User: The target is an SgcJ/EcaC family oxidoreductase from the Bacteroidota/Chlorobiota group.

Target sequence: MTDFTTLNIPEPQEIPNTFIKAWNLKDPKMLASIFDEDAEFINVTGLWWHNRESIFEAHDYGLKVIFKDSELSLRKSKVKYLSETIAVVNARVHLEGQTSINGKKAQARNTIFTFVVHKNDYGNWSCASAQNTDIVPGKETHIIDEEGNMDAVDYRSS

Starting binder: SKFKAEVDAMNVEEAFEKAQIVGYALFMTKSRIADGEEGEEELKKKAKYLMKKFKYTLKEYLKKKAESGSSSTAEDKELLSRFNKLSS

This is the structural model for those sequences.
Amino acid sequence: MTDFTTLNIPEPQEIPNTFIKAWNLKDPKMLASIFDEDAEFINVTGLWWHNRESIFEAHDYGLKVIFKDSELSLRKSKVKYLSETIAVVNARVHLEGQTSINGKKAQARNTIFTFVVHKNDYGNWSCASAQNTDIVPGKETHIIDEEGNMDAVDYRSS
Amino acid sequence: SKFKAEVDAMNVEEAFEKAQIVGYALFMTKSRIADGEEGEEELKKKAKYLMKKFKYTLKEYLKKKAESGSSSTAEDKELLSRFNKLSS
């Protein structure tokens, strides 16, 4: 059973900042501590984790292998308050230094995270659900081709 | 096989990194299966293939490491622990 750190997160916009900090420190316990025990996480390819322990395990492995030399940086964030204690934070994030399947450094990419966050009785914000979406420059959507492969498509090329 | 030839040609550091990457891919494929993702038969085929790759790459890494005279590391113990968990 993993011991998670109590984090002091007094404002909802600090959720993505704390996620980025934990990632860059390669500290998956700090990263997972942002989340509620029963939080949901959906990654860029639709991998879906249903609690903090699973969020921790996936990031612990990823930060030691494909993300060990990577860095995140914040490009833009926007907070939408649904109430005094519930917010949605959207953050555009730049990722560089990911390890590719051949062991070499992959090119950088940008993503957008959505974090659904709430303020607890102690005045700290935590994340109930997060979803990440890759930005695919110049493409409108995906198709499944004749071989069953998913492709991001630029309809100008047709 | 082309994969085996690729691994055989690697130095010890490359083989370690390859074992880590294949193990990670296997972990994630099994996570999709456990979550009930659609396409289970194809995911299971991928997992079987990745398991064979992981086993081979780990074996070759350990062989190359023994030939270099290096002793076991904490990273080696973690890699073996992940292999044991994923092979059960």

All structures and outcomes discussed here are computed predictions, not laboratory measurements.

The first candidate is Glu38Asp, in a binder loop with no lasting target contact. How does it do?

Advisor: Predicted affinity rises, and this becomes the reference, the design that later substitutions build on and are compared with. Asp38 also stays clear of the target, so contacts do not explain the gain.

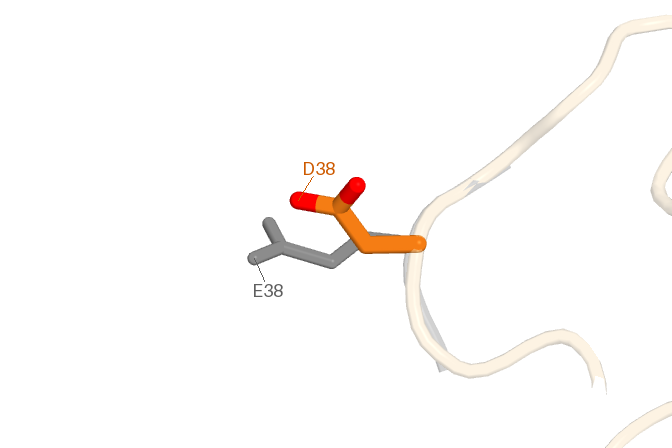
Glu38Asp, with the old side chain gray and the new one orange; target residues, blue in close-ups, are too distant to appear. These views use one predicted model apiece and draw its polar contacts as dashes; the text goes by what most predictions agree on, which may be fewer bonds.

User: What about Tyr24Met+Arg82Met? Binder Tyr24 lies against target Tyr61, Gly62, Val65 and Ile66, with a backbone hydrogen bond to Tyr61. Binder Arg82 touches Tyr61 and forms a salt bridge with target Asp60.

Advisor: This candidate is far less likely to bind, by the model, and is dropped. No reliable binding arrangement emerges. Lost packing around Tyr61 is a plausible cause, but the substitutions cannot be judged separately.

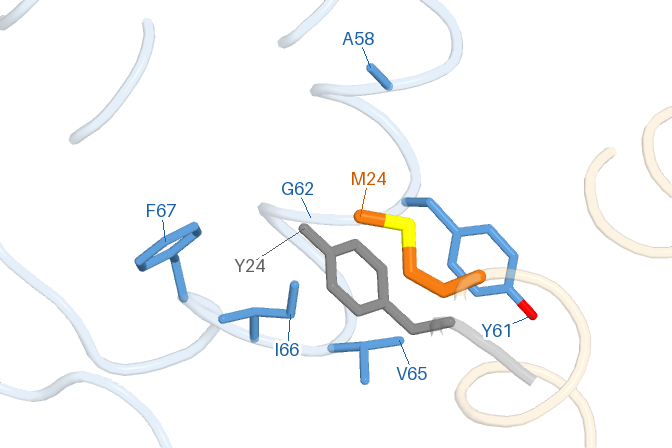
Tyr24Met beside target Tyr61, Gly62, Val65 and Ile66.

User: Tyr24Ile+Phe27Thr+Arg82Leu changes the same positions plus binder Phe27, which rests on target Glu57, Ala58 and Tyr61. What happens?

Advisor: It underperforms badly in silico, so the reference stays. The binder cannot be placed with confidence. These smaller, branched side chains probably cover the target helix poorly.

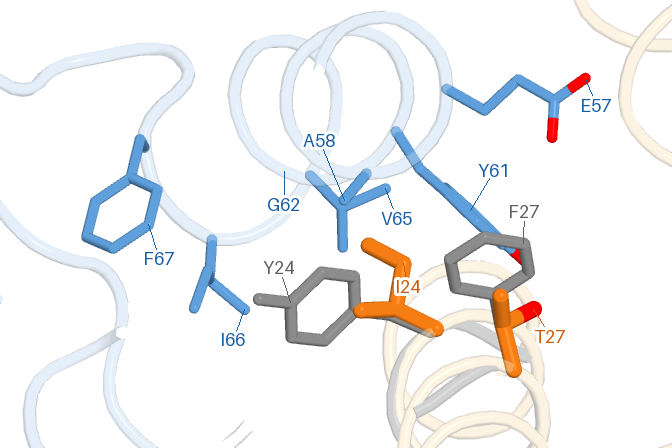
Tyr24Ile+Phe27Thr overlaid on the reference pose, near target Ala58, Tyr61 and Val65.

User: And Phe27Met+Arg32Val? Besides the ring on Tyr61, this replaces binder Arg32, which hydrogen-bonds to target Thr45, including its backbone, and leans on Leu47.

Advisor: Predicted affinity falls steeply, and the pair is discarded. There is no dependable complex to inspect. Valine cannot supply arginine's hydrogen bonds and methionine lacks a flat ring; either loss could matter.

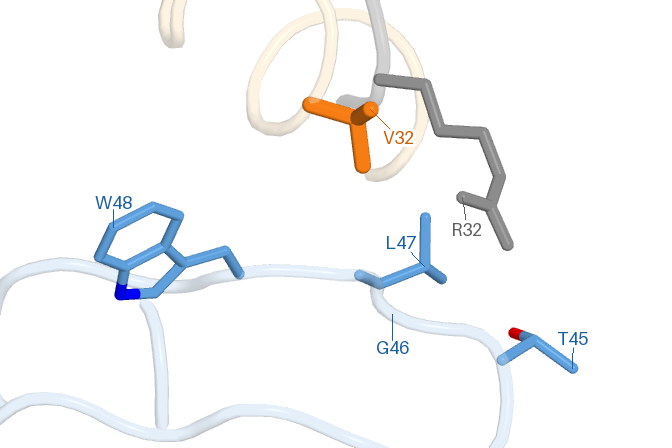
Arg32Val near target Thr45, Gly46, Leu47 and Trp48.

User: What does Tyr24Arg do alone, at the spot facing target Tyr61, Gly62, Val65 and Ile66?

Advisor: It is expected to reduce affinity greatly and is not kept. This substitution is enough to leave the binder's placement uncertain, suggesting that the largely nonpolar patch suits a ring better than a flexible, charged chain.

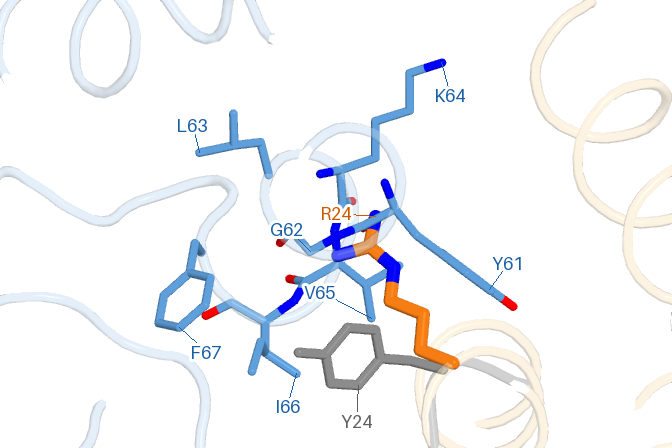
Tyr24Arg overlaid on the reference pose, by target Tyr61, Gly62, Val65 and Ile66.

User: Binder Glu78 forms a salt bridge with target Lys64 but sits near the like-charged Asp60. How does Glu78Phe fare?

Advisor: It underperforms in silico, and Glu78 stays. Phe78 touches Tyr61 and Lys64, but the charge pairing is gone, as is binder Arg82's bridge to Asp60. The added packing may not repay the disruption of this charged cluster.

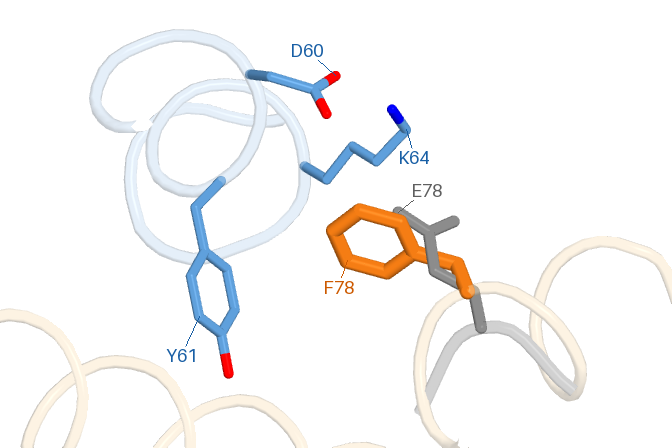
Glu78Phe with target Asp60, Tyr61 and Lys64.

User: What about Glu17Gln+Glu42Gln? Binder Glu17 pairs with target Lys68, while Glu42 has no persistent target partner.

Advisor: The candidate is more likely to bind, by the model, and becomes the reference. Gln17 gives up the salt bridge to rest against target Gly103 and hydrogen-bond to its backbone. That loop contact may help, though Gln42, still off the interface, could also contribute.

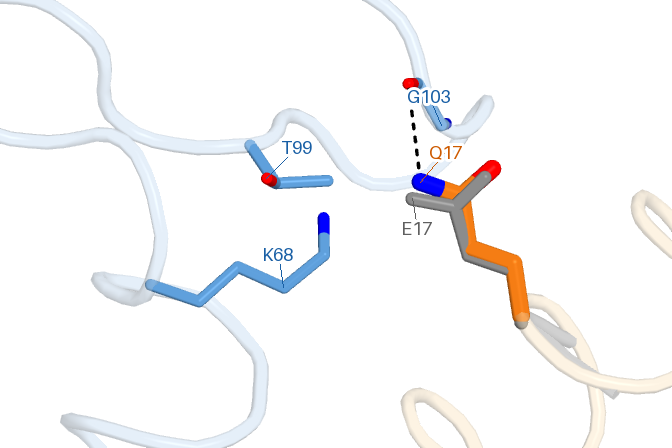
Glu17Gln among target Lys68, Thr99 and Gly103.

User: And Gln20Glu+Ser88Gln? Binder Gln20 touches target Val65, and Ser88 has no regular contact.

Advisor: Predicted affinity is essentially unchanged, so the reference stands. Glu20 keeps the Val65 contact and adds a salt bridge to target Lys68, while Gln88 remains free. The bridge perhaps only offsets the cost of taking water away from the charges.

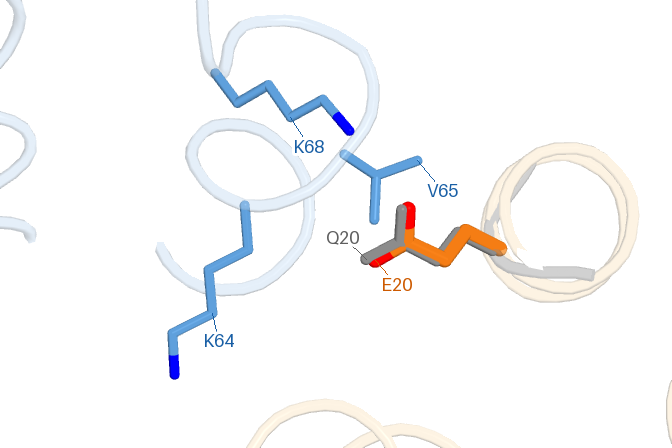
Gln20Glu near target Lys64, Val65 and Lys68.

User: Lys46, in the binder's third helix, makes no sustained target contact. What does Lys46Gln do?

Advisor: Predicted affinity falls sharply, and Lys46 is retained. Gln46 does not engage the target either, yet binder Arg32 loses its hydrogen bonds to Thr45. The effect appears indirect, and the contacts do not reveal how it arises.

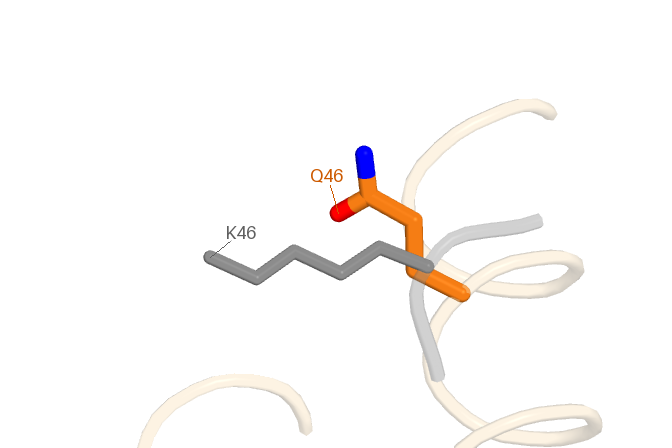
Lys46Gln, with no target residue near enough to draw.

User: Ser68 is in the same binder helix, also off the interface. How about Ser68Ala?

Advisor: It performs on a par with the reference in silico and is not adopted. Ala68 gains no contact, and the hydroxyl seems dispensable.

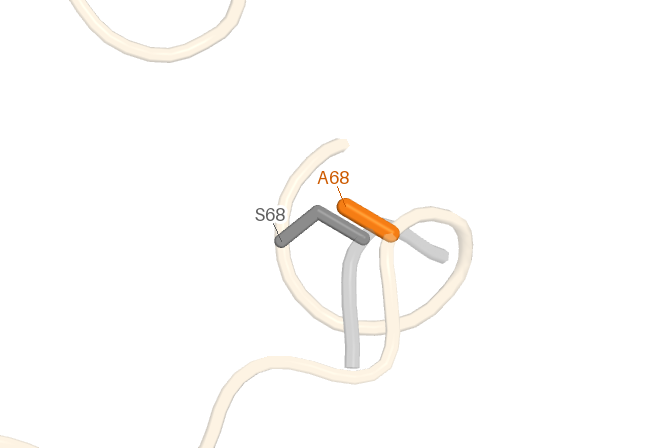
Ser68Ala, with no target residue within drawing range.

User: What of Asp35Glu+Glu78Asp+Arg82Phe? The original binder residues bond to target His50, Lys64 and Asp60, respectively.

Advisor: Binding is about equally likely, by the model, so the reference holds. Glu35 keeps the His50 hydrogen bond and lies against target Trp48 and His50, while Asp78 still pairs with Lys64. Phe82 touches Tyr61 without bridging to Asp60, and binder Gly23 loses its backbone bond to Tyr61. Gains and losses may cancel.

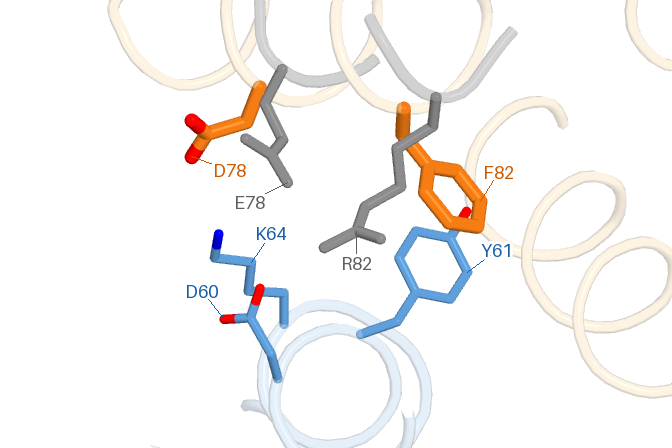
Arg82Phe+Glu78Asp beside target Asp60, Tyr61 and Lys64.

User: And Ser31Gln+Gln42Lys+Lys77Glu? Binder Ser31 hydrogen-bonds to target Trp49; the others have no stable target partners.

Advisor: This set is expected to enhance affinity and becomes the reference. Gln31 keeps the Trp49 bond, Lys42 and Glu77 stay off the interface, and binder Phe27 loses touch with Glu57. These contacts offer no clear explanation, and no single substitution can take the credit.

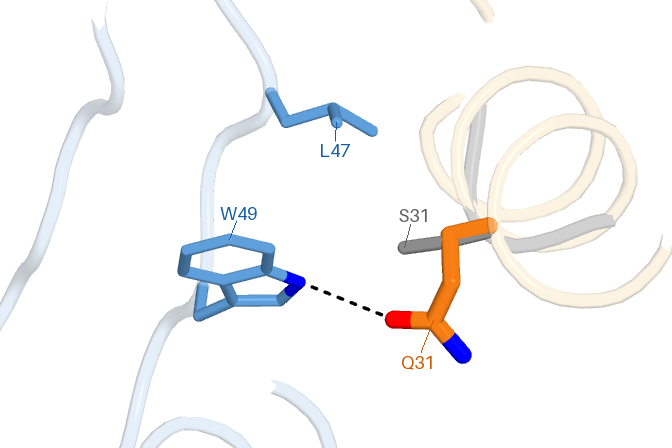
Ser31Gln next to target Leu47 and Trp49.

User: Tyr24Phe+Phe27Asp+Arg32Gln changes both rings on target Tyr61 and the arginine bonded to Thr45. What follows?

Advisor: The candidate heavily underperforms in silico and is set aside. It has no convincing docked position. A carboxylate against Tyr61 may be costly, as may shortening Arg32, but the effects are entangled.

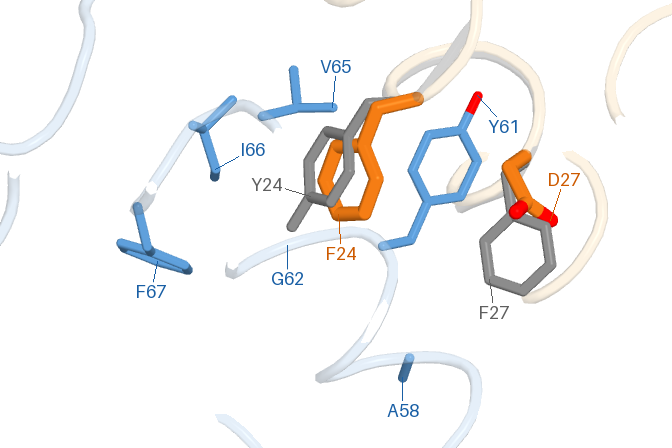
Tyr24Phe+Phe27Asp overlaid on the reference pose, near target Ala58, Tyr61 and Ile66.

User: How about Ile21Ala+Arg82Ala? Binder Ile21 only grazes target Val65, Thr99, Ser100, Ile101 and Gly103, while Arg82 meets Asp60 and Tyr61.

Advisor: Binding becomes much less likely, by the model, and neither is kept. The binder's position is unresolved. Alanine presumably leaves gaps at both sites, and even light contacts like those of Ile21 might count.

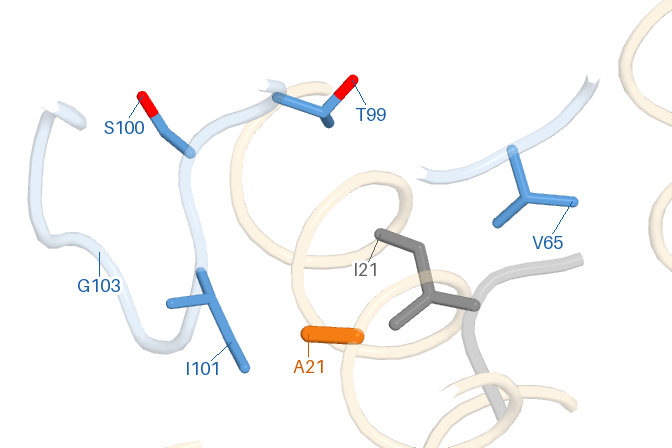
Ile21Ala facing target Val65, Thr99, Ser100, Ile101 and Gly103.

User: What does Tyr24Phe+Phe27Trp do to the binder's pair of rings on Tyr61?

Advisor: Predicted affinity holds level, and the reference is unchanged. Phe24 preserves tyrosine's contacts, so the hydroxyl looks unnecessary. Trp27 reaches target Trp49 and Ala58 as well as Tyr61, but binder Met28 loses Trp49 and Ala58. The larger ring may simply take over its neighbor's role.

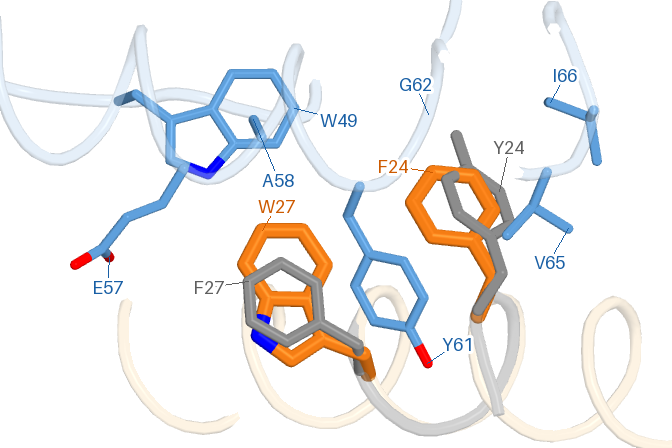
Tyr24Phe+Phe27Trp with target Trp49, Ala58, Tyr61 and Val65.

User: And Gln20Met+Phe27Asn, where the binder touches target Val65 and Tyr61, respectively?

Advisor: The pair is expected to reduce affinity severely and is rejected. No trustworthy pose is found. Losing the ring at 27 is a reasonable suspect, given the other nonaromatic replacements there, although none occurs alone.

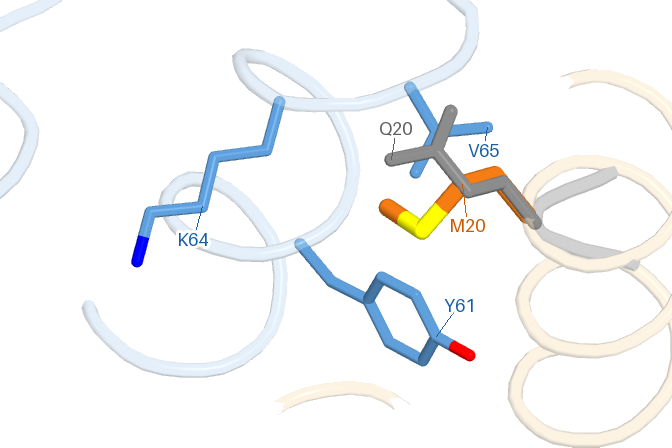
Gln20Met overlaid on the reference pose, by target Tyr61, Lys64 and Val65.

User: What about Gln17Tyr+Ile21Thr? Binder Gln17 bonds to target Gly103, and Ile21 brushes that loop and Val65.

Advisor: Predicted affinity falls a long way, leaving the reference in place. Tyr17 hydrogen-bonds to the backbones of target Thr99 and Ser100, while Thr21 only skims Val65 and Ile66. Binder Tyr24 loses Val65, and Gln31 loses its Trp49 bond, suggesting a shift that weakens the central interface.

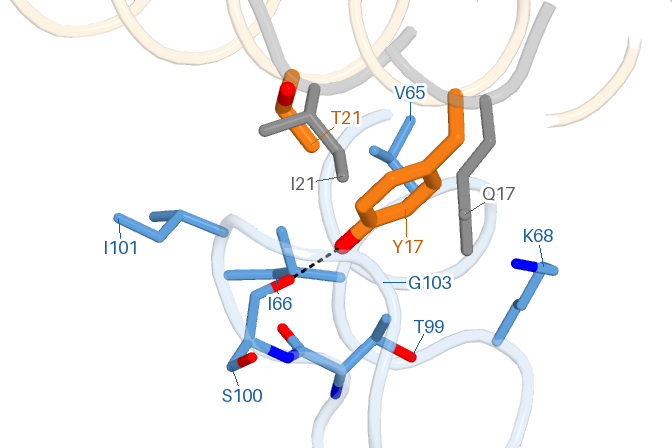
Gln17Tyr+Ile21Thr near target Val65, Ile66, Thr99, Ser100 and Gly103.

User: Which design is best overall, and what does this target want from a binder?

Advisor: The best carries Glu17Gln+Ser31Gln+Glu38Asp+Glu42Lys+Lys77Glu. It far outperforms the starting binder in silico, with a confidently predicted interface.

Final binder: SKFKAEVDAMNVEEAFQKAQIVGYALFMTKQRIADGEDGEEKLKKKAKYLMKKFKYTLKEYLKKKAESGSSSTAEDEELLSRFNKLSS

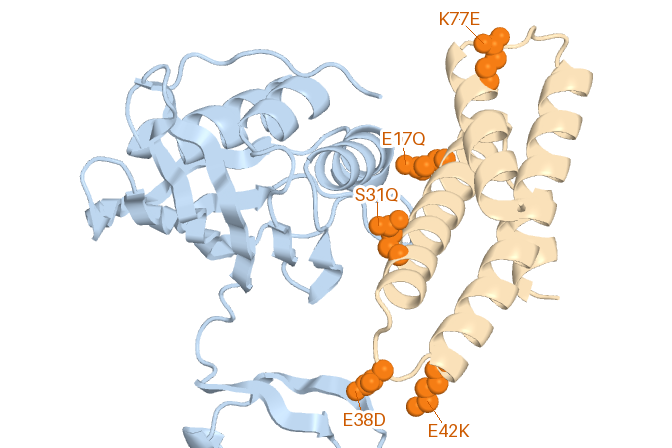
The final complex, with the target pale blue, the binder pale orange and side chains that differ from the start as orange spheres.

The predictions favor an interface carried by the binder's second helix, with aromatic rings at 24 and 27 around target Tyr61, and Met28 against Leu47, Trp49 and Ala58. Polar binder residues flank this core: Gln17 bonds to Gly103, Gln31 to Trp49, Arg32 to Thr45, and an acid at 35 to His50. On the fourth helix, they favor an acid at 78 for target Lys64 and arginine, or possibly phenylalanine, at 82 against Tyr61.

They disfavor arginine at 24, phenylalanine at 78 and glutamine at 46, even though that position lies off the interface. Removing the ring at 27 or shrinking Ile21 or Arg32 also looks risky, though that evidence comes only from combined substitutions.